# Nanobody loops against a SnoaL-like protein

The target is a bacterial SnoaL-like domain-containing protein.

Target sequence: MTDEQLLGIWNTYQDAWADVPVGERERLLAASVAADVVYTNPLNEGQGLGNLVKHVGGFQVQFPGAHFRTNKLLVQHGQLLAEWTMFNRDGSEFLTAHSYARFNEQGLLVHLAGFWKT

Starting nanobody (VHH), numbered sequentially along the chain: QVQLVESGGGSVQAGGSLRLSCAASGVTGYNYRLGWFRQAPGKQREFVAAISLSSGITYYADSVKGRFTITRDNAKNTMYLQMDSLKPEDTAVYYCNAERIGGGWKVYDYWGQGTQVTVSS

A model of the two together, with the target as the first chain:
Amino acid sequence: MTDEQLLGIWNTYQDAWADVPVGERERLLAASVAADVVYTNPLNEGQGLGNLVKHVGGFQVQFPGAHFRTNKLLVQHGQLLAEWTMFNRDGSEFLTAHSYARFNEQGLLVHLAGFWKT
Amino acid sequence: QVQLVESGGGSVQAGGSLRLSCAASGVTGYNYRLGWFRQAPGKQREFVAAISLSSGITYYADSVKGRFTITRDNAKNTMYLQMDSLKPEDTAVYYCNAERIGGGWKVYDYWGQGTQVTVSS
């Protein structure tokens, strides 16, 4: 897949974290993330698309209306480094942080690692 | 190259409606968020609404939720902002925006010229 196509997969993944209906979240995550995904961040770790769907849904329960914007992005050799900002419902910035991700051979996100101070 | 041209601004009484259009030439592919920002005199530019071309997900500022609707006509590369139940505090210059996430550790922002919306009480 081209870098442009991989950027599109990342953007679809990012949109899944927004305040969207559960069915739409499931669709966006299934379109961007591998079934055997492994994910880690300072607050949680786990594996499997089903668990990730629950994790993302739980985020919206904890931070209603929050959403993300990618500020900077690099892709090379099926790997991704991103800087992103989490916004509160009212549009104020909550946190800017970084993620590493890896795509599988089908172009789906198979490893997701978030990094920020807690 | 990306070019954005707004239209549809004007004056309206409180409670009225307006529809803004943004003709977005040069927007190719799916790695854009298209949206609207506004700036009232003496205030900072603020986010109003956006639509992700990657997913179709729409985003709204709390102050406009339930009153404004962003849509896109893919065939015409045109984005719309339907503004209903307008209030005097919605008075501002409205700007069309395209944000493209690109490689090379950069984000590209493109802006239109702005269109005036005036809501009188």

All structures and binding outcomes here come from computation, not from measurement.

## Aromatic side chains in CDR3 and CDR2

What does G104Y, in CDR3, do to the starting nanobody?

Prediction: The variant comes out about level with the start, which remains the template, the design that each new mutation is made on. Glycine and tyrosine both only graze target L73 and L74, so the added ring finds little to do.

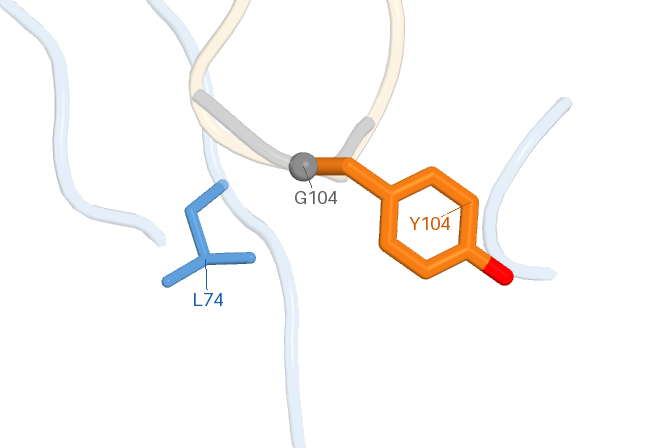
G104Y beside target L74, with the old side chain in gray, the new one in orange and the target in blue. In every panel, a dashed line is a polar contact in that particular model; the text follows the consensus of the predictions, so the two can differ.

How does Y59F, in CDR2, fare?

Prediction: It is inferior by the score. Phenylalanine still rests against target A18 and H67, but lacks the hydroxyl that hydrogen-bonds to target D15. Binder S54 and I57 also lose their packing on target N11 and D15, respectively. The hydroxyl probably helps seat the loop.

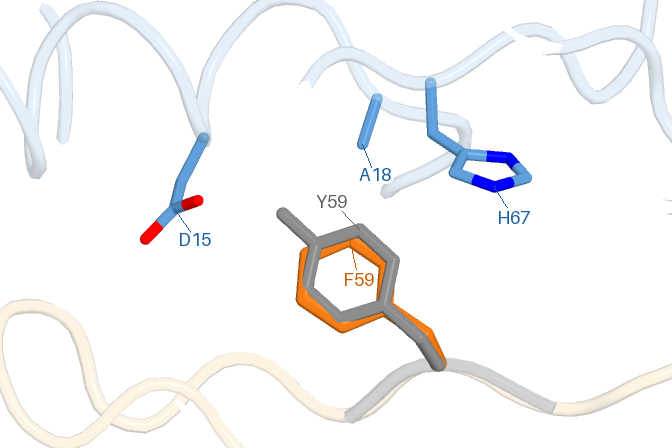
Y59F with target D15, A18 and H67.

What happens with W105F, a smaller aromatic in CDR3?

Prediction: The mutation is predicted to diminish binding. Tryptophan lies across target strand residues K72, L73, L74, L81, A82 and E83, and its backbone hydrogen-bonds to that of L73. Phenylalanine meets target D3 and V75 instead. New framework contacts, including a salt bridge from binder K65 to target D19, apparently do not compensate.

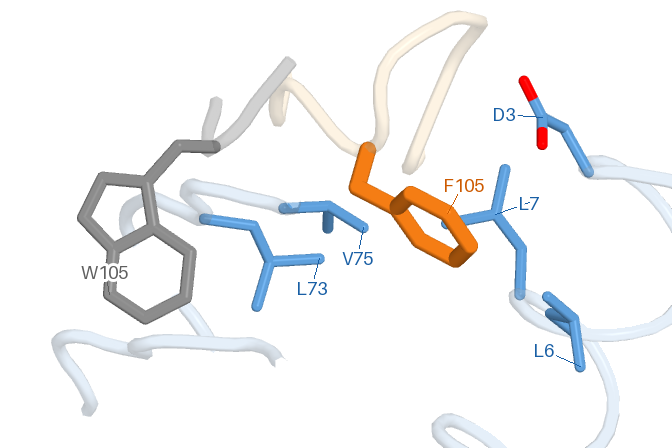
W105F, with the old binder overlaid on the new pose, near target D3, L6, L7, L73 and V75.

Does E99Y, in CDR3, change the picture?

Prediction: The score is essentially unchanged, and the mutation is not kept. Tyrosine still packs against target R69, exchanging glutamate's salt bridge with it for a hydrogen bond to the backbone of target T70. Elsewhere, binder F47 gains contacts while binder N31 loses some, so gains and losses may cancel.

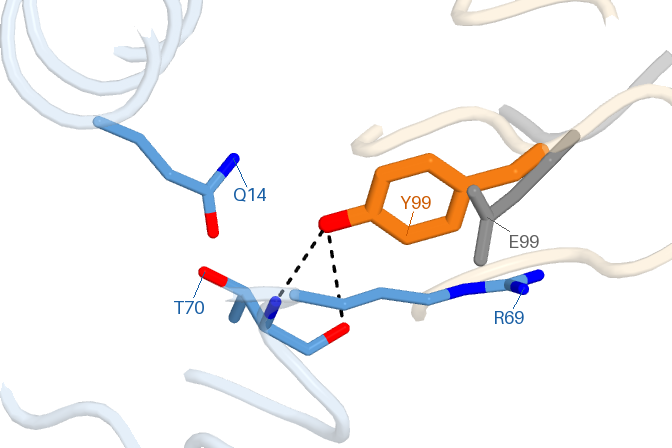
E99Y with target Q14, R69 and T70.

What if Y59R puts a positive charge in CDR2?

Prediction: This variant comes out behind the template. Arginine hydrogen-bonds to target H67 but gives up target D15 and A18, and binder R33 loses its bond to the backbone of target F68. As with phenylalanine, the missing bond to D15 is a likely cause.

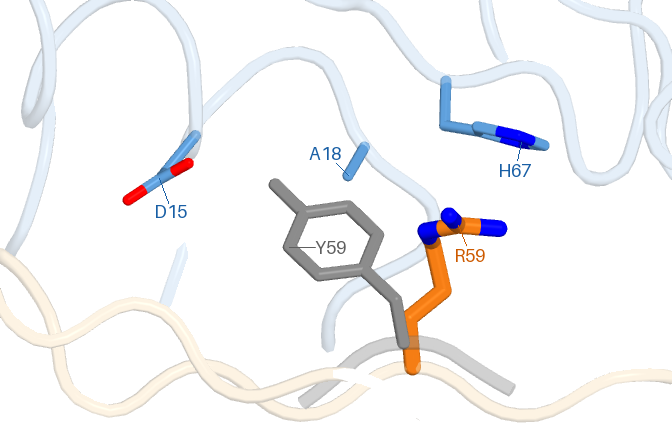
Y59R with target D15, A18 and H67.

How does polar glutamine do in W105Q?

Prediction: It is predicted to destabilize the complex. Of the target patch that tryptophan covers, glutamine touches only L74, and the backbone bond to target L73 disappears. A flexible amide seems a poor substitute for a broad ring on this partly hydrophobic surface.

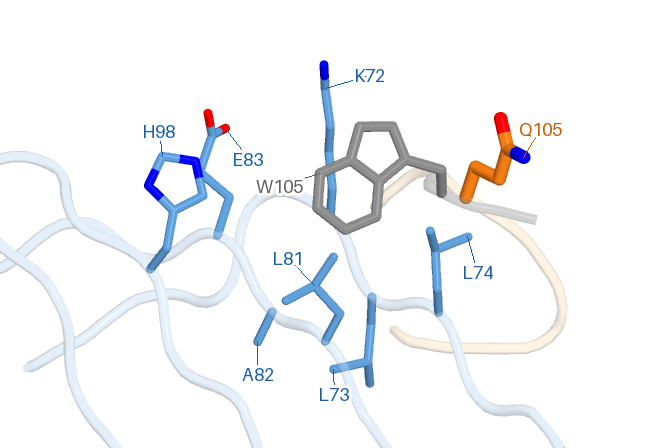
W105Q by target K72 to L74, L81 to E83, and H98.

## The CDR2 loop and the middle of CDR3

What comes of I57L, a swap between isomers in CDR2?

Prediction: The variant falls far behind. Isoleucine nestles against target D15, V20, E24 and L28. With leucine, the nanobody cannot be placed reliably on the target, so there are no new contacts to interpret. The position of the side chain's branch may matter as well as its hydrophobicity.

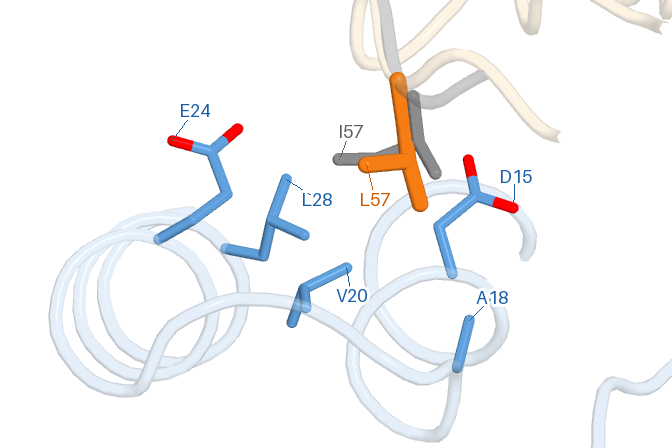
I57L among target D15, A18, V20, E24 and L28.

And S54N, in the same loop?

Prediction: It roughly ties with the template, which stays as it is. Asparagine keeps serine's contact with target N11 and also reaches G8 on the same helix. There appears to be room for the larger group, but little reward.

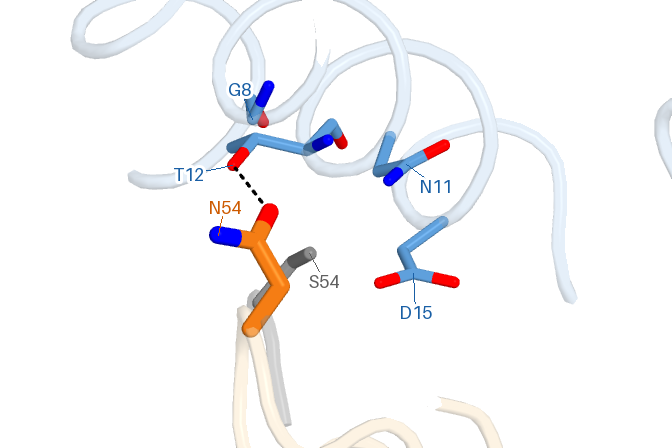
S54N with target G8, N11, T12 and D15.

What is the effect of S52G, which removes a CDR2 side chain?

Prediction: It is predicted to diminish binding sharply. Serine hydrogen-bonds to target D15, and glycine has no hydroxyl to offer. Glycine may also loosen the loop, but the variant's modelled placement is too uncertain to confirm either explanation.

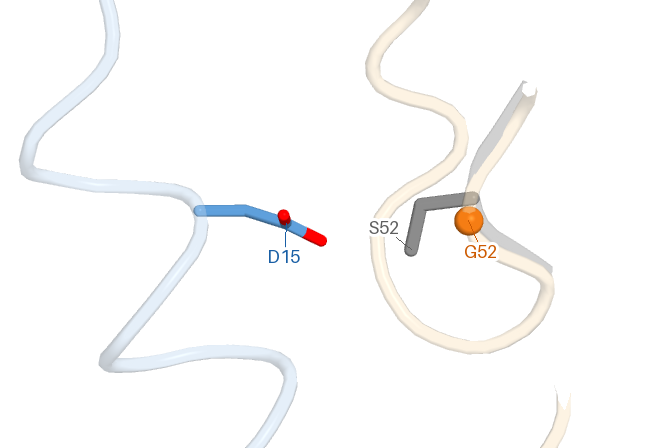
S52G beside target D15.

How does an aliphatic side chain compare in W105I?

Prediction: The variant is inferior by the score. Like glutamine, isoleucine contacts only target L74 and lacks the backbone bond to target L73. All three replacements lose most of the patch, suggesting that tryptophan's size and flat shape count for more than hydrophobicity alone.

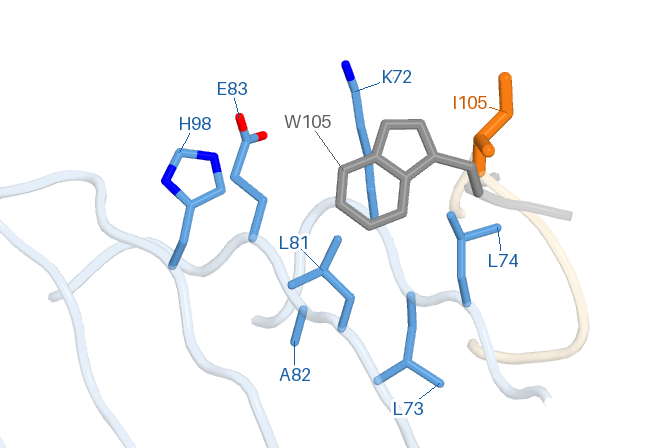
W105I by target K72 to L74, L81 to E83, and H98.

## The base of CDR3

What follows when D109N turns an acid into an amide?

Prediction: The variant comes out ahead and becomes the template. Aspartate forms a salt bridge with target R69, which asparagine hardly reaches, while binder E99 keeps its own bridge to that arginine. The contacts do not explain the gain. Possibly a second acid costs more in lost hydration, or in repulsion from E99, than it returns.

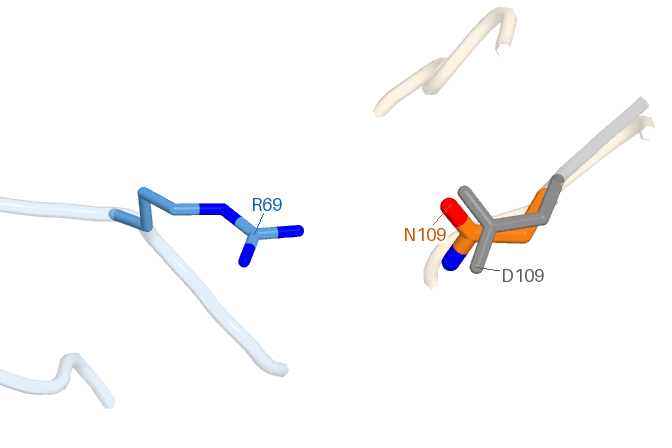
D109N beside target R69.

What does E99Y do with N109 in place?

Prediction: It is now predicted to stabilize the complex, and E99Y/D109N becomes the template. Tyrosine again replaces the salt bridge to target R69 with packing on that residue and a hydrogen bond to the backbone of target T70. The same mutation makes no clear difference alongside binder D109, so its value appears to depend on position 109.

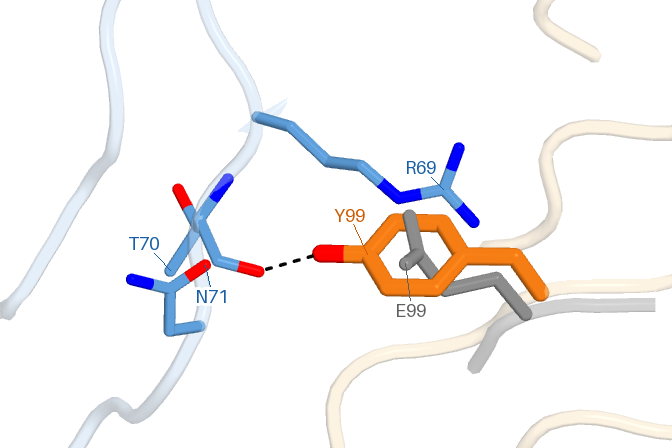
E99Y with target R69, T70 and N71.

## CDR2 and CDR3 along the target's helix and strands

Where does S55V, in CDR2, land?

Prediction: It lands far behind the template. Valine touches target T12, D15 and L28 but cannot make serine's hydrogen bond to D15. The nanobody shifts, bringing its framework residues F37 and E46 onto the target while its CDR1 residue N31 loses hold of target E4 and L7. The hydroxyl probably helps fix the original orientation.

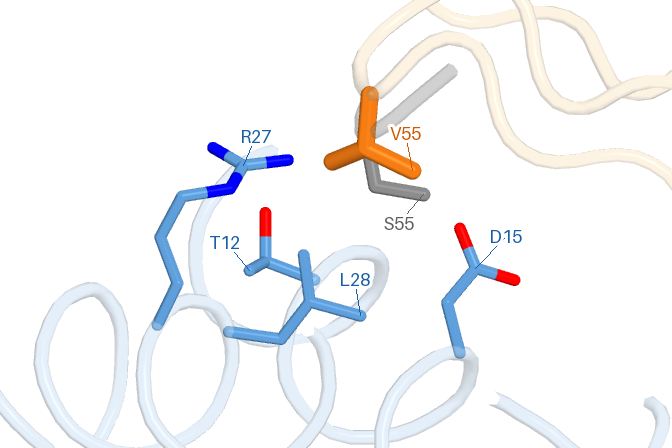
S55V with target T12, D15, R27 and L28.

What about I101F, a larger hydrophobic residue in CDR3?

Prediction: It is greatly inferior by the score. Phenylalanine retains isoleucine's contacts with target T70 and L73 and adds target L7, W10 and N11. Those contacts alone do not account for the drop, though the ring may crowd the space between helix and strand.

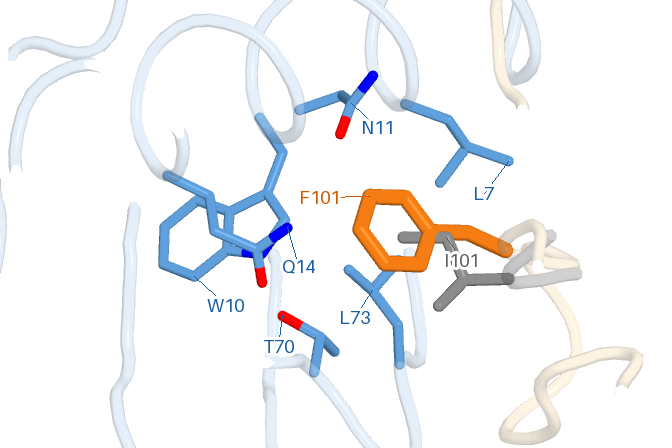
I101F among target L7, W10, N11, Q14, T70 and L73.

Does the extra methyl group of S52T matter?

Prediction: The mutation is predicted to destabilize the complex severely. Threonine preserves the hydrogen bond to target D15 and also presses against that residue, while binder S55 stops packing there. This is a small rearrangement for so large a drop. Together with S52G, it suggests that the site needs a hydroxyl with minimal bulk.

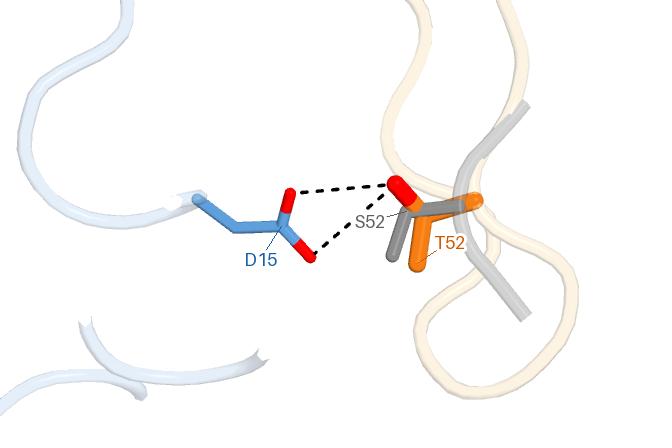
S52T beside target D15.

What does N97T do at the start of CDR3?

Prediction: It is about even by the score and is not carried forward. Neither asparagine nor threonine makes a lasting contact with the target. Binder I101 loses its packing on target L73, with no evident cost.

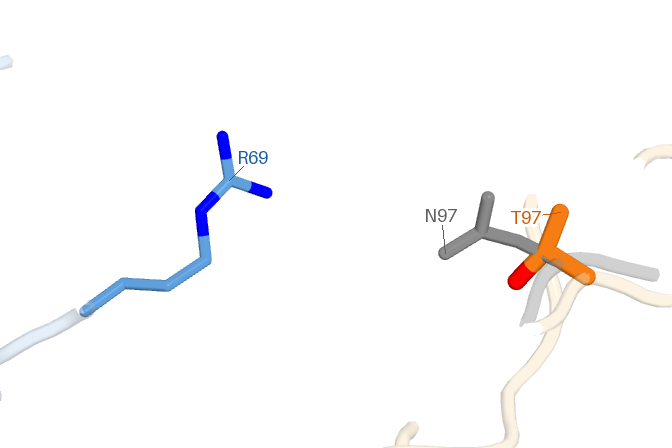
N97T with target R69.

How does lysine fare in Y59K?

Prediction: It comes out far behind. No dependable arrangement of the complex emerges, so it is unclear what replaces tyrosine's contacts with target D15, A18 and H67. The three substitutions at this position suggest that it needs ring and hydroxyl together.

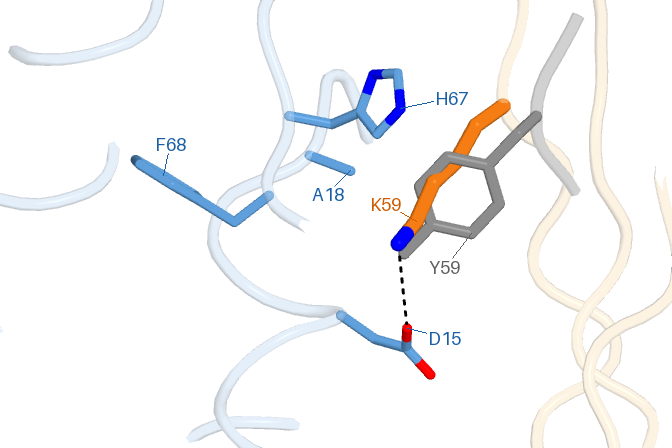
Y59K with target D15, A18, H67 and F68.

What happens when Y99N trades a CDR3 ring for a small amide?

Prediction: The variant is superior by the score and becomes the template. Asparagine only brushes target R69 and T70, giving up tyrosine's packing and hydrogen bond. Binder I57, I101 and W105 gain contacts with target E24, N11 and E83, respectively, although W105 loses its backbone bond to target L73. With binder N109 present, a neutral residue seems preferred here, and a small one may let the other side chains settle.

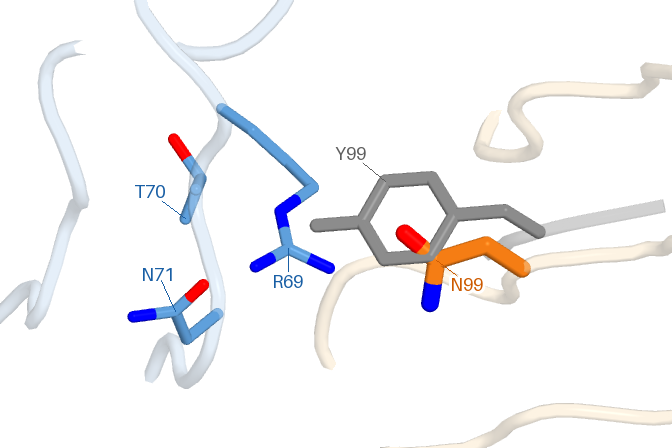
Y99N with target R69, T70 and N71.

## The interface as a whole

The best design overall is E99N/D109N. It comes out far ahead of the starting nanobody in the prediction, and its interface is modelled with confidence.

Final sequence: QVQLVESGGGSVQAGGSLRLSCAASGVTGYNYRLGWFRQAPGKQREFVAAISLSSGITYYADSVKGRFTITRDNAKNTMYLQMDSLKPEDTAVYYCNANRIGGGWKVYNYWGQGTQVTVSS

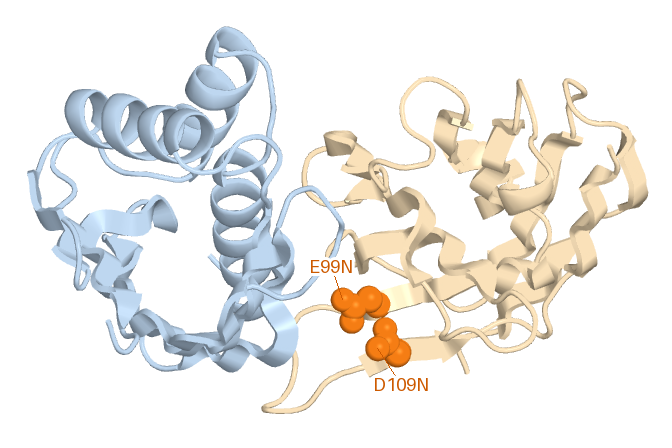
The final complex, with the target in pale blue, the binder in pale orange and the side chains of E99N/D109N as orange spheres.

The predictions favor a binder that surrounds target D15 with polar partners: a salt bridge from R33 and hydroxyls from S52, S55 and Y59. They also favor specific hydrophobic shapes, with isoleucine at binder positions 57 and 101 and tryptophan at 105 spread over the target's strands. Binder N31 and R100 hold the helix around target E4, although, like R33, they are untested by mutation.

Near target R69, the predictions prefer neutral asparagines at binder positions 99 and 109 to the starting acids, despite the lost salt bridges. Positions 54, 97 and 104 each tolerate the one substitution tried. The changes to avoid, by these predictions, are removing or crowding the hydroxyls around target D15, shrinking W105, moving the branch of I57 and putting a bulky ring at 101.